The target is a DUF6455 domain-containing protein from Celeribacter.

Target sequence: MTKFGTFDTHAGLVERMASALGADLEEARQRGDGPTEEEARARVYRCISCTEPELCVKFLDAMRETGVPARAAPPYCRNKTDLERLASG

Starting nanobody, numbered sequentially along the chain: QLQLVESGGGLVQAGGSLRLSCTASGRYWAMGWFRQGPGKEREFVALIELDNGNTYYADSVKGRFTISRDNAKNTLYLQMNSLKSEDTAVYYCAAYTLGSEFGEHQSYWGKGTRVTVSS

A model of the two together, with the target as the first chain:
């Protein structure tokens, strides 16, 4: 059983969601466009506040199977606006 | 060893109010509440960041529940108003710290306090 509510679980979900949208967090970090530590924590806390973590995992698994970036994050994702902006930049 | 102790649970009529408390010593980046209803997975209720006061709520409780912290008493509160039968659950306190010298976050959980909302 995935341990939703822990910091590490949701840090992983944030990275997976960014990747599913076509954002490369490691490349952004290498360009100096990575988030501050405070911004990174806020993304994780927003993800912790999501009430649909099981739907999130299903979405992320489906996107991994297709290998094509999603056009949008799911509507329940607390990081939707932030990560979609990152992916379009 | 970190200990989180919840209290304030009980039986309450629908439409009523209840205030949960969680006592925790130590320094945390954030604290929050989760709940697990009969036959359901544990779900998020509310979270507060302790350095800036930012709060987060599940949509199902917005406007009815308020999370707060009393720094003088090292106590986290959840004020629950306009209670509904679907709020029946065991409520768990959670706390988030940076870990040791490597800066890793640790997540800690209480044993829970039961809330039953009768119609």
């Amino acid at each position: 059983m995935t341990k939703f509510g822990t910091f590490d679980t949701h840090a992983g979900l944030v990275e997976r969601m960014a990747s599913a949208l076509g954002a490369d967090l490691e490349e952004a970090r290498q360009r100096g466009d990575g988030p501050t530590e405070e911004e990174a924590r806020a993304r994780v806390y927003r993800c912790i506040s999501c009430t649909e973590p099981e739907l999130c995992v299903k979405f992320l698994d489906a996107m991994r199977e297709t290998g094509v970036p999603a056009r949008a994050a799911p509507p329940y994702c607390r990081n939707k606006t932030d990560l979609e902006r990152l992916a379009s930049g | 060893q970190l200990q989180l102790v919840e209290s304030g649970g009980g039986l309450v009529q629908a439409g009523g109010s209840l205030r949960l408390s969680c006592t925790a010593s130590g320094r945390y980046w954030a604290m929050g509440w989760f709940r697990q209803g009969p036959g359901k997975e544990r779900e998020f209720v509310a979270l507060i960041e302790l350095d800036n006061g930012n709060t987060y709520y599940a949509d199902s409780v917005k406007g009815r529940f308020t999370i707060s912290r009393d720094n003088a008493k090292n106590t986290l509160y959840l004020q629950m108003n306009s209670l509904k039968s679907e709020d029946t659950a065991v409520y768990y306190c959670a706390a988030y710290t940076l870990g040791s010298e490597f800066g890793e976050h640790q997540s800690y959980w209480g044993k829970g306090t039961r809330v039953t909302v009768s119609s």

Nothing here is measured in a lab: both the structures and the effects on binding are computed predictions.

## Glu104 and His105

The binder's Glu104 has no steady partner, while His105 rests against the target's Phe7 and Arg41. Does aspartate in place of Glu104, with tyrosine in place of His105, disrupt association?

Yes, predicted association suffers badly, and no reliable bound pose emerges to show which mutation is responsible. The starting design remains the running best.

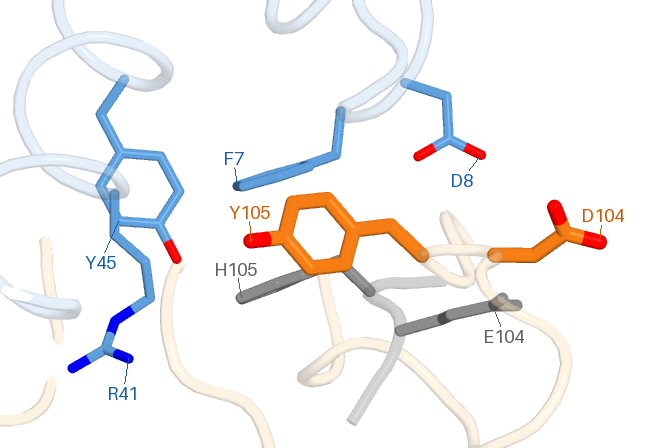
Aspartate in place of Glu104 and tyrosine in place of His105 are overlaid on the earlier pose, with old side chains gray, new ones orange, and target Phe7, Asp8, Arg41 and Tyr45 blue. Throughout, dashed lines are the polar contacts of just the one model drawn; some don't hold up in repeat predictions, and the text doesn't count them.

## Ala30 and Tyr56

The binder's Ala30 and Tyr56 both touch target Tyr45, and Tyr56 also meets target Arg46 and Ser49. Is valine in place of Ala30, with asparagine in place of Tyr56, a gain for affinity?

No, predicted affinity falls sharply, and the binder's placement becomes uncertain. Valine may crowd the target, or asparagine may supply too little surface, but this variant cannot separate the two.

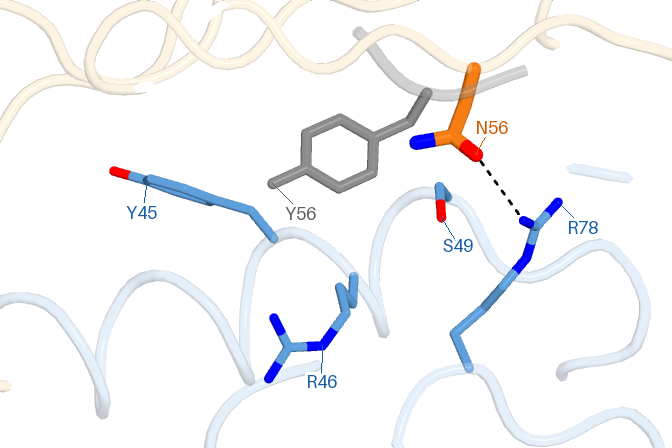
Asparagine in place of Tyr56 is shown with target Tyr45, Arg46, Ser49 and Arg78.

## Trp29 and Tyr96

The binder's Trp29 lies against target Arg41, while Tyr96 hydrogen-bonds to the target's Gly5 backbone and touches its Ile48. Would skipping aspartate in place of Trp29, with phenylalanine in place of Tyr96, mean missing a better binder?

No, modelled binding declines steeply, leaving no trustworthy pose. Phenylalanine lacks the hydroxyl for that backbone bond, a plausible cause, though neither mutation is tested alone.

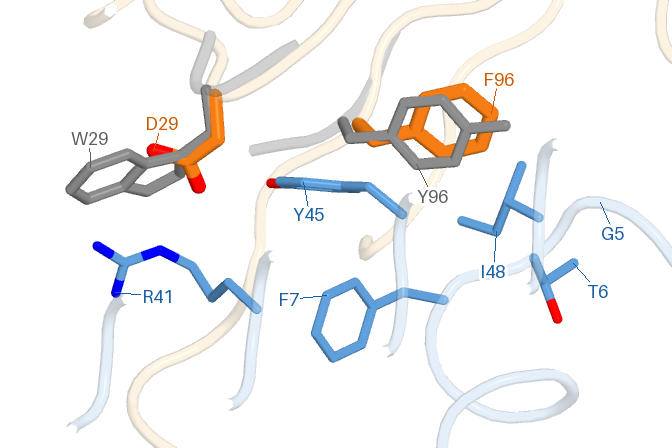
Aspartate in place of Trp29 and phenylalanine in place of Tyr96 are overlaid on the earlier pose near target Gly5, Arg41, Tyr45 and Ile48.

## Glu101

The binder's Glu101 makes no lasting contact with the target. Does serine in place of Glu101 disrupt association?

No, association is predicted to improve, and Ser101 joins the running best. Serine has no steady partner either, so contacts do not explain the gain. Shedding a negative charge might ease longer-range repulsion from the target's acidic residues.

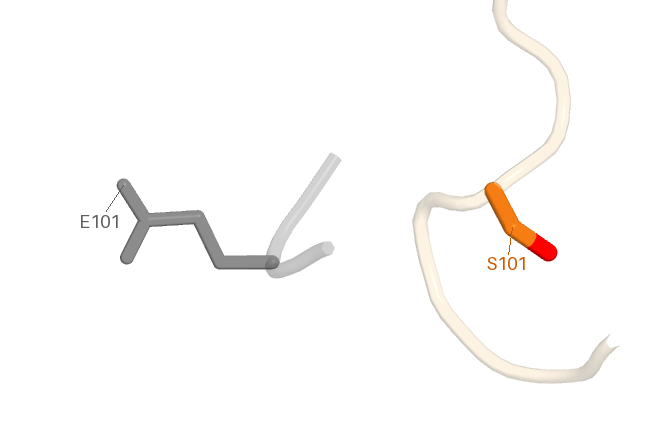
Serine in place of Glu101 is shown with the old binder overlaid on the new pose and no target residue near enough to draw.

## Gly103

The binder's Gly103 only grazes target Asp8. Is lysine in place of Gly103 a gain-of-affinity mutation?

No, computed affinity is about the same, so glycine stays. Lysine also just brushes Asp8, forming no salt bridge despite their opposite charges. Elsewhere, binder Phe102 picks up a contact with target Ala40, to no evident benefit.

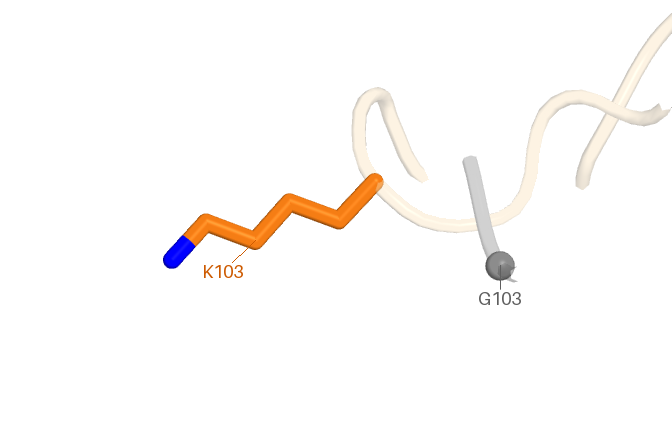
Lysine in place of Gly103 is shown with the old binder overlaid on the new pose and no target residue within drawing range.

## Ser107

The binder's Ser107 sits against the target's Thr6 and hydrogen-bonds to its Phe7 backbone. Would dropping glutamate in place of Ser107 from the panel cost us a better binder?

No, drop it: predicted binding declines. Glutamate keeps both contacts, and binder Trp29 gains one with target Tyr45. However, the binder's Phe44, Leu47 and Asn52 lose their respective contacts with target Ile48, Tyr45 and Glu38. A long, charged side chain here may unsettle the wider fit.

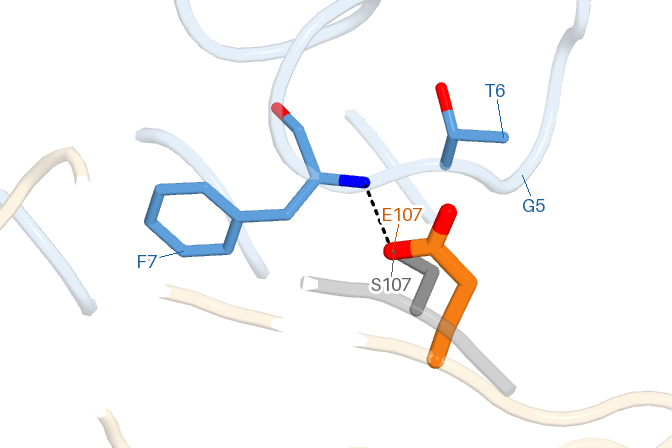
Glutamate in place of Ser107 appears beside target Gly5, Thr6 and Phe7.

## Tyr96

In the running best, Tyr96 hydrogen-bonds to the target's Gly5 backbone and touches its Thr6 and Ile48. Does methionine in place of Tyr96 disrupt association?

Yes, modelled association is severely disrupted, with no dependable pose. Methionine is hydrophobic but has neither a rigid ring nor a hydroxyl, suggesting that greasy bulk alone is not enough here.

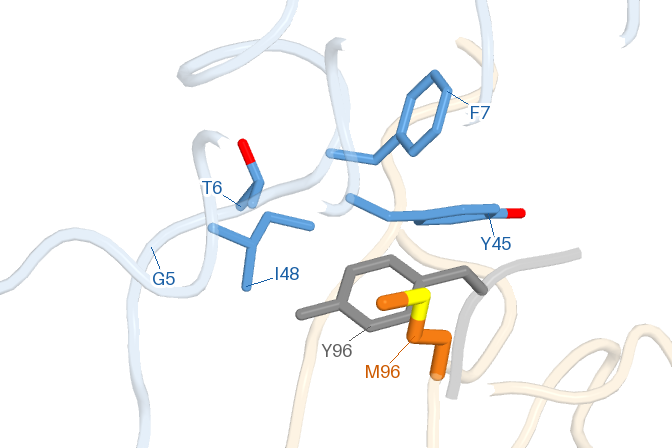
Methionine in place of Tyr96 is shown among target Gly5, Thr6, Phe7, Tyr45 and Ile48.

## Trp29 and Gly103

The binder's Trp29 leans on target Arg41, and Gly103 skims target Asp8. Does aspartate in place of Trp29, with tyrosine in place of Gly103, raise affinity?

Yes, predicted affinity improves, and both mutations are carried forward. Asp29 forms a salt bridge with target Arg41, and both touches and hydrogen-bonds to target Tyr45. Tyr103 hydrogen-bonds to target Glu15. The binder's Tyr96, Leu98 and Phe102 also gain contacts with target Tyr45, Arg41 and Ala40, respectively, while its Asn52 loses the bond to target Glu38. Pairing the arginine with an opposite charge is an appealing explanation, but either mutation could contribute.

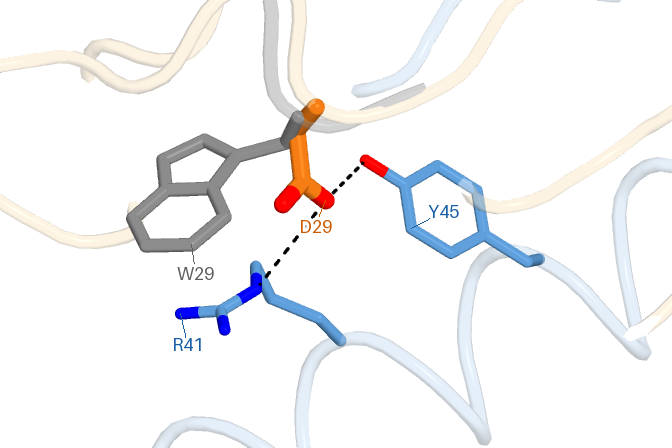
Aspartate in place of Trp29 is shown with target Arg41 and Tyr45.

## Tyr96 again

The binder's Tyr96 now rests against target Tyr45 and Ile48, still bonded to the target's Gly5 backbone. Would passing over histidine in place of Tyr96 mean missing a better binder?

No, binding is expected to weaken. Histidine touches target Phe7 and Tyr45 and hydrogen-bonds to the latter, but the Gly5 bond is gone. The pose shifts, and binder Arg42 loses its bond to the target's Phe4 backbone. The shorter side chain probably cannot anchor this loop as tyrosine does.

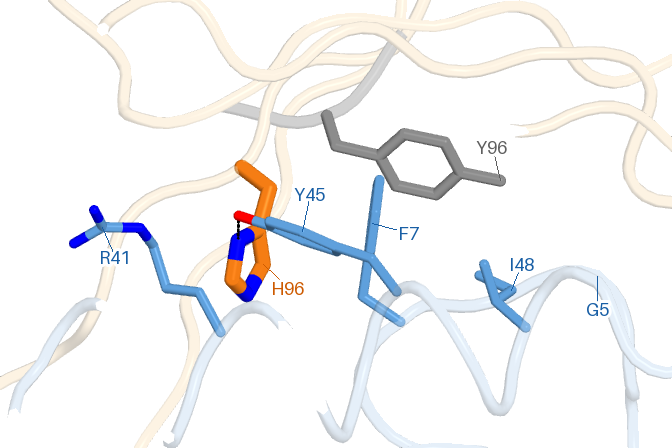
Histidine in place of Tyr96 appears among target Gly5, Phe7, Arg41, Tyr45 and Ile48.

## Tyr103

The binder's Tyr103 hydrogen-bonds to target Glu15. Does valine in place of Tyr103 disrupt association?

No, computed association is essentially unaffected, and the running best keeps tyrosine. Valine gives up the bond and hardly reaches target Asp8. That bond therefore looks dispensable, which points toward Asp29 as the likelier source of the earlier gain.

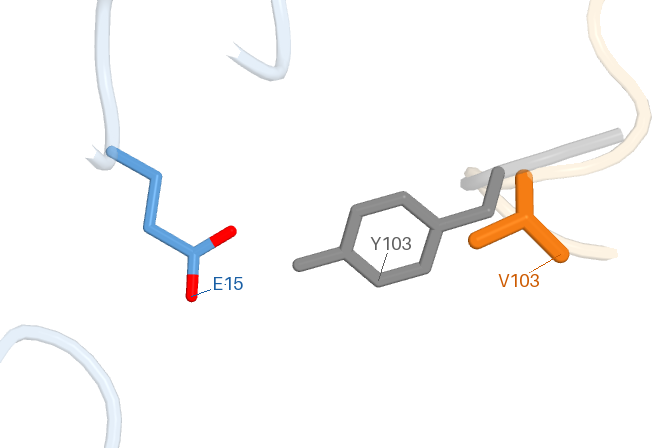
Valine in place of Tyr103 is shown with target Glu15.

## Tyr56 and Ser107

The binder's Tyr56 covers target Tyr45, Arg46 and Ser49, while Ser107 meets the target's Thr6 and Phe7 backbone. Is glutamate in place of Tyr56, with methionine in place of Ser107, a gain for affinity?

No, predicted affinity plunges, and the binder cannot be placed reliably. Losing the ring at position 56, lengthening the side chain at 107, or both could be responsible.

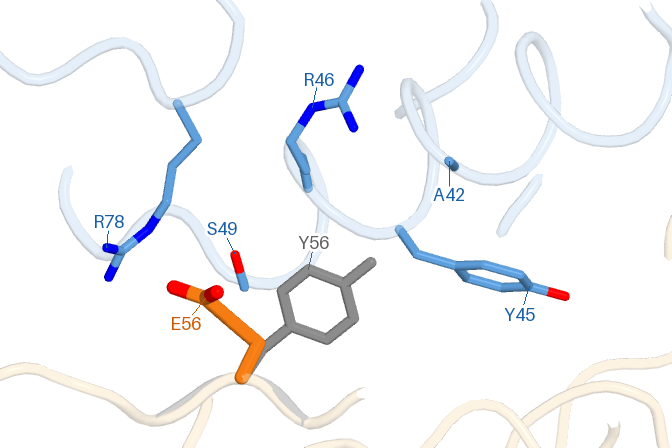
Glutamate in place of Tyr56 is overlaid on the earlier pose near target Tyr45, Arg46, Ser49 and Arg78.

## His105 and Ser107

The binder's His105 contacts target Phe7 and Arg41, and Ser107 holds the target's loop at Thr6 and Phe7. Would leaving out tyrosine in place of His105, with glutamate in place of Ser107, lose us a better binder?

No, modelled binding declines. Tyr105 keeps target Phe7 but trades Arg41 for contact and a hydrogen bond with target Asp8. Glu107 retains serine's contacts, while binder Phe44 loses target Ile48. Glutamate is unfavorable on its own, so tyrosine need not be at fault.

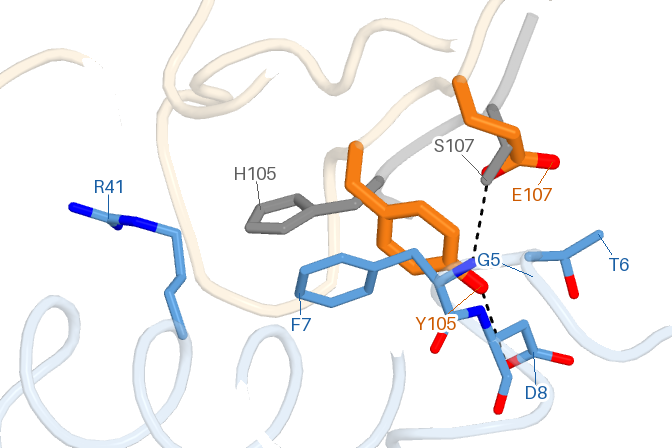
Tyrosine in place of His105 and glutamate in place of Ser107 appear with target Thr6, Phe7, Asp8 and Arg41.

## Tyr56 and Phe102

The binder's Tyr56 lies across target Tyr45, Arg46 and Ser49, and its Phe102 nestles among target Phe7, Ala40, Arg41 and Val44. Does phenylalanine in place of Tyr56, with histidine in place of Phe102, disrupt association?

Yes, association is predicted to weaken. Phe56 keeps target Arg46 and Ser49 but loses Tyr45, and His102 finds no stable partner. The largely hydrophobic patch probably suits polar histidine poorly, although the missing hydroxyl at position 56 may matter too.

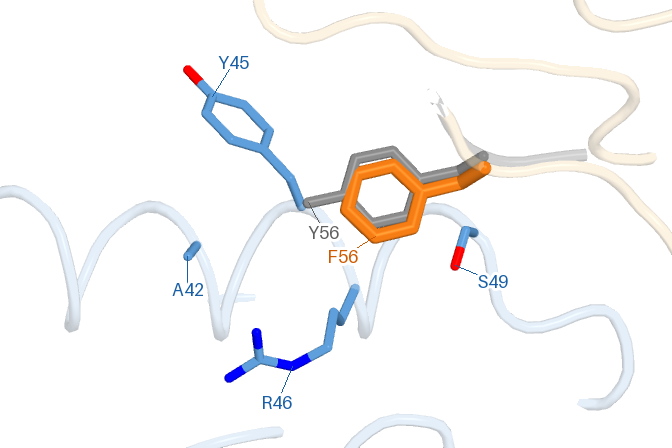
Phenylalanine in place of Tyr56 is shown beside target Ala42, Tyr45, Arg46 and Ser49.

## His105

The binder's His105 sits against target Phe7 and Arg41. Is glutamine in place of His105 a gain-of-affinity mutation?

No, expected affinity hardly moves, and histidine stays. Glutamine surrenders both contacts and merely brushes target Asp8. Histidine's packing apparently adds little, perhaps because binder Phe102 already covers the same two residues.

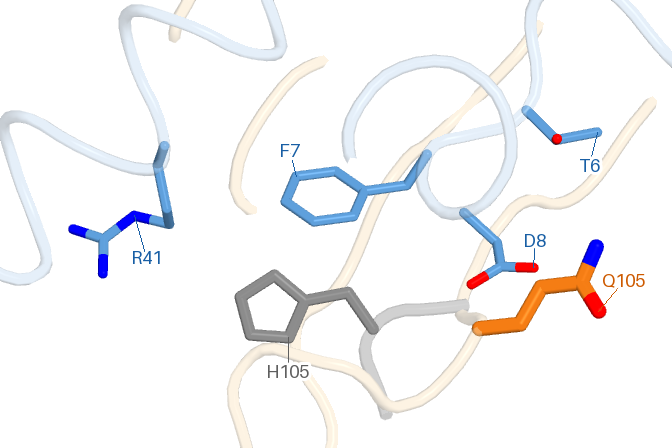
Glutamine in place of His105 appears with target Thr6, Phe7, Asp8 and Arg41.

## Tyr56

The binder's Tyr56 spans target Tyr45, Arg46 and Ser49. Would discarding aspartate in place of Tyr56 mean missing a better binder?

No, let it go: computed binding is weaker. Aspartate keeps target Ser49 and forms a salt bridge with target Arg78, but no longer reaches the other two residues. Binder Phe44 also parts from target Ile48. The new charge pair seemingly cannot repay the lost packing and the cost of stripping water from a carboxylate.

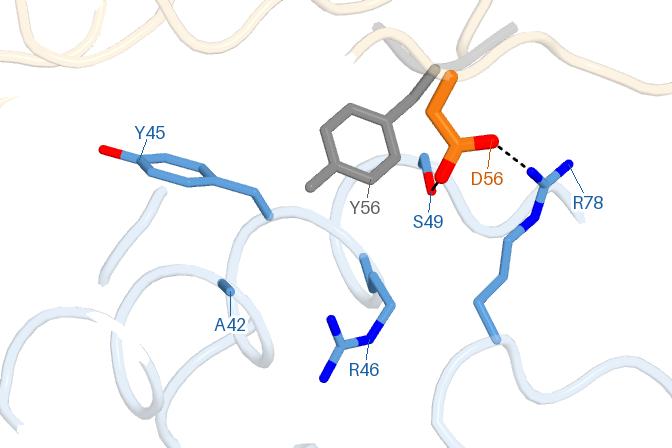
Aspartate in place of Tyr56 is shown with target Tyr45, Arg46, Ser49 and Arg78.

## Tyr103 again

The running best still has Tyr103 hydrogen-bonded to target Glu15. Does proline in place of Tyr103 disrupt association?

No, predicted association is about the same, so tyrosine remains. Proline only grazes target Asp8, and the binder's Asp29 and Tyr96 lose touch with target Tyr45. New contacts from binder Tyr96 to target Thr6 and from binder Leu98 to target Phe7 may compensate. Position 103 looks tolerant even of a constrained backbone.

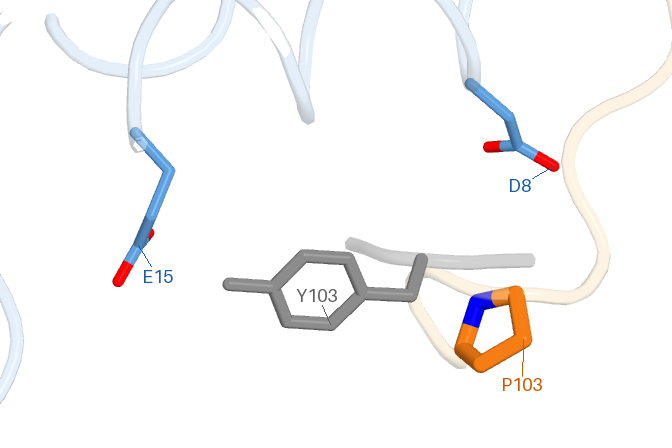
Proline in place of Tyr103 appears with target Asp8 and Glu15.

## Tyr56 and Phe102 again

The binder's Tyr56 touches target Tyr45, Arg46 and Ser49, while its Phe102 meets target Phe7, Ala40, Arg41 and Val44. Does glutamine in place of Tyr56, with tryptophan in place of Phe102, raise affinity?

No, modelled affinity is roughly unchanged, and neither mutation is kept. Gln56 retains only target Ser49, whereas Trp102 preserves all of phenylalanine's partners. The larger ring may offset a loss at position 56, or both mutations may be nearly neutral.

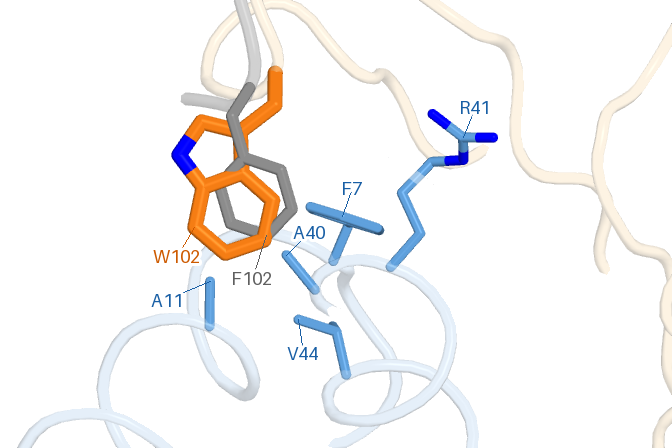
Tryptophan in place of Phe102 is shown among target Phe7, Ala40, Arg41 and Val44.

## Leu98 and Ser107

The binder's Leu98 touches target Arg41, while Ser107 rests on the target's Thr6 and bonds to its Phe7 backbone. Would skipping phenylalanine in place of Leu98, with threonine in place of Ser107, mean missing a better binder?

Yes, this variant is predicted to bind better, and it becomes the running best. Phe98 reaches target Phe7 as well as Arg41, and Thr107 preserves serine's contacts. Hydrogen bonds form from binder Asn52 to target Glu38 and from the binder's Phe102 backbone to target Glu37, although binder Asp29 loses target Tyr45 and binder His105 loses target Arg41. The ring may fill space better and threonine may steady the backbone, but neither can be credited alone.

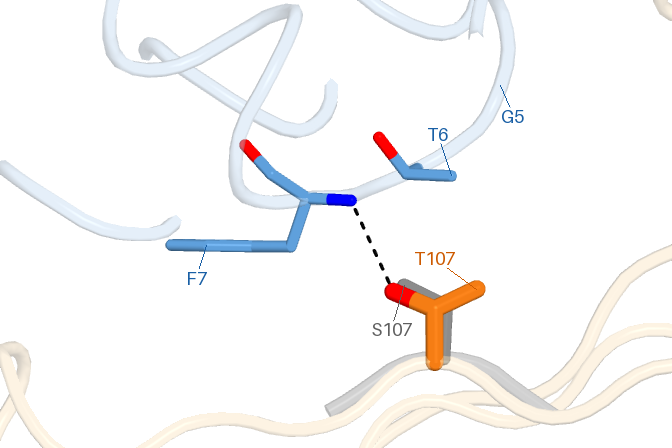
Threonine in place of Ser107 appears beside target Gly5, Thr6 and Phe7.

## Leu47

The binder's Leu47 lies against target Tyr45. Does phenylalanine in place of Leu47 disrupt association?

Yes, computed association weakens, so leucine stays. Phe47 still touches target Tyr45, now joined by binder Phe98. However, binder Asp29 loses its salt bridge to target Arg41, and binder Asn52 its bond to target Glu38. The extra bulk may nudge these polar pairs apart.

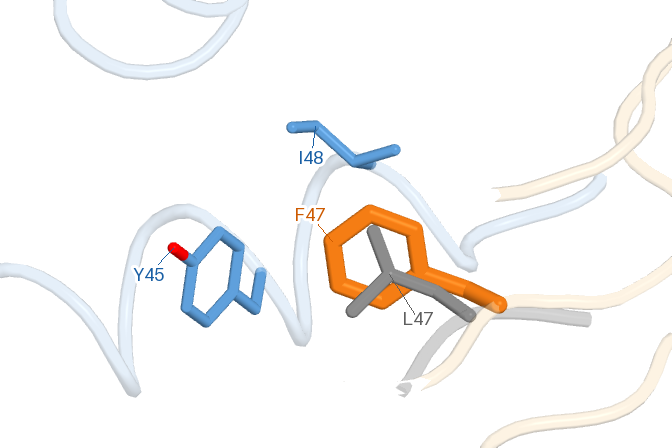
Phenylalanine in place of Leu47 is shown with target Tyr45 and Ile48.

## What the predictions favor

The best design overall carries Asp29, Phe98, Ser101, Tyr103 and Thr107, and is predicted to bind far better than the start, with a confidently modelled interface.

Final sequence: QLQLVESGGGLVQAGGSLRLSCTASGRYDAMGWFRQGPGKEREFVALIELDNGNTYYADSVKGRFTISRDNAKNTLYLQMNSLKSEDTAVYYCAAYTFGSSFYEHQTYWGKGTRVTVSS

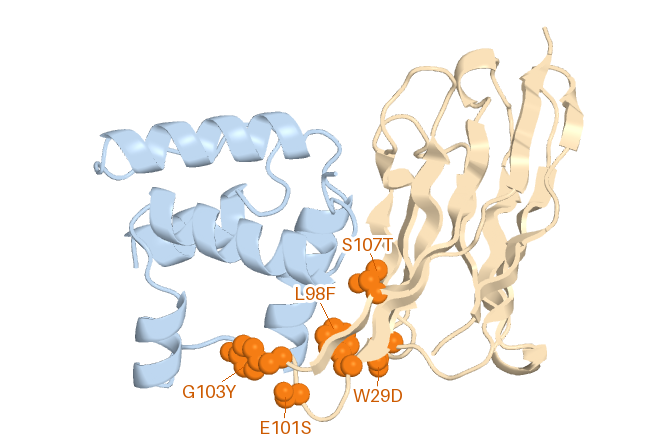
The whole final complex shows the target in pale blue and the binder in pale orange, with side chains that differ from the start as orange spheres.

The predictions favor a binder that grips the target's backbone from Phe4 to Phe7 while covering the neighboring helical surface. Binder Tyr96 is the clearest anchor, offering both a ring and a hydroxyl, and every variant replacing it fares worse. Binder Arg42 and a small serine or threonine at position 107 bond to the same stretch.

Around target Phe7 and Arg41, the favored binder has aromatic residues at 98 and 102, plus Asp29 for a salt bridge, though that evidence comes from paired mutations. Against target Tyr45, it keeps a small Ala30, a medium-sized Leu47 and a broad Tyr56. The binder's Phe34 and Phe44 on target Ile48, and its Asp59 on target Arg78, also line the interface but go untested.

Serine is preferred to glutamate at binder position 101, while 103 accepts varied side chains and 105 tolerates glutamine. The predictions argue against acidic residues at 56 or 107, a bulky ring at 47 and, less certainly, histidine at 102.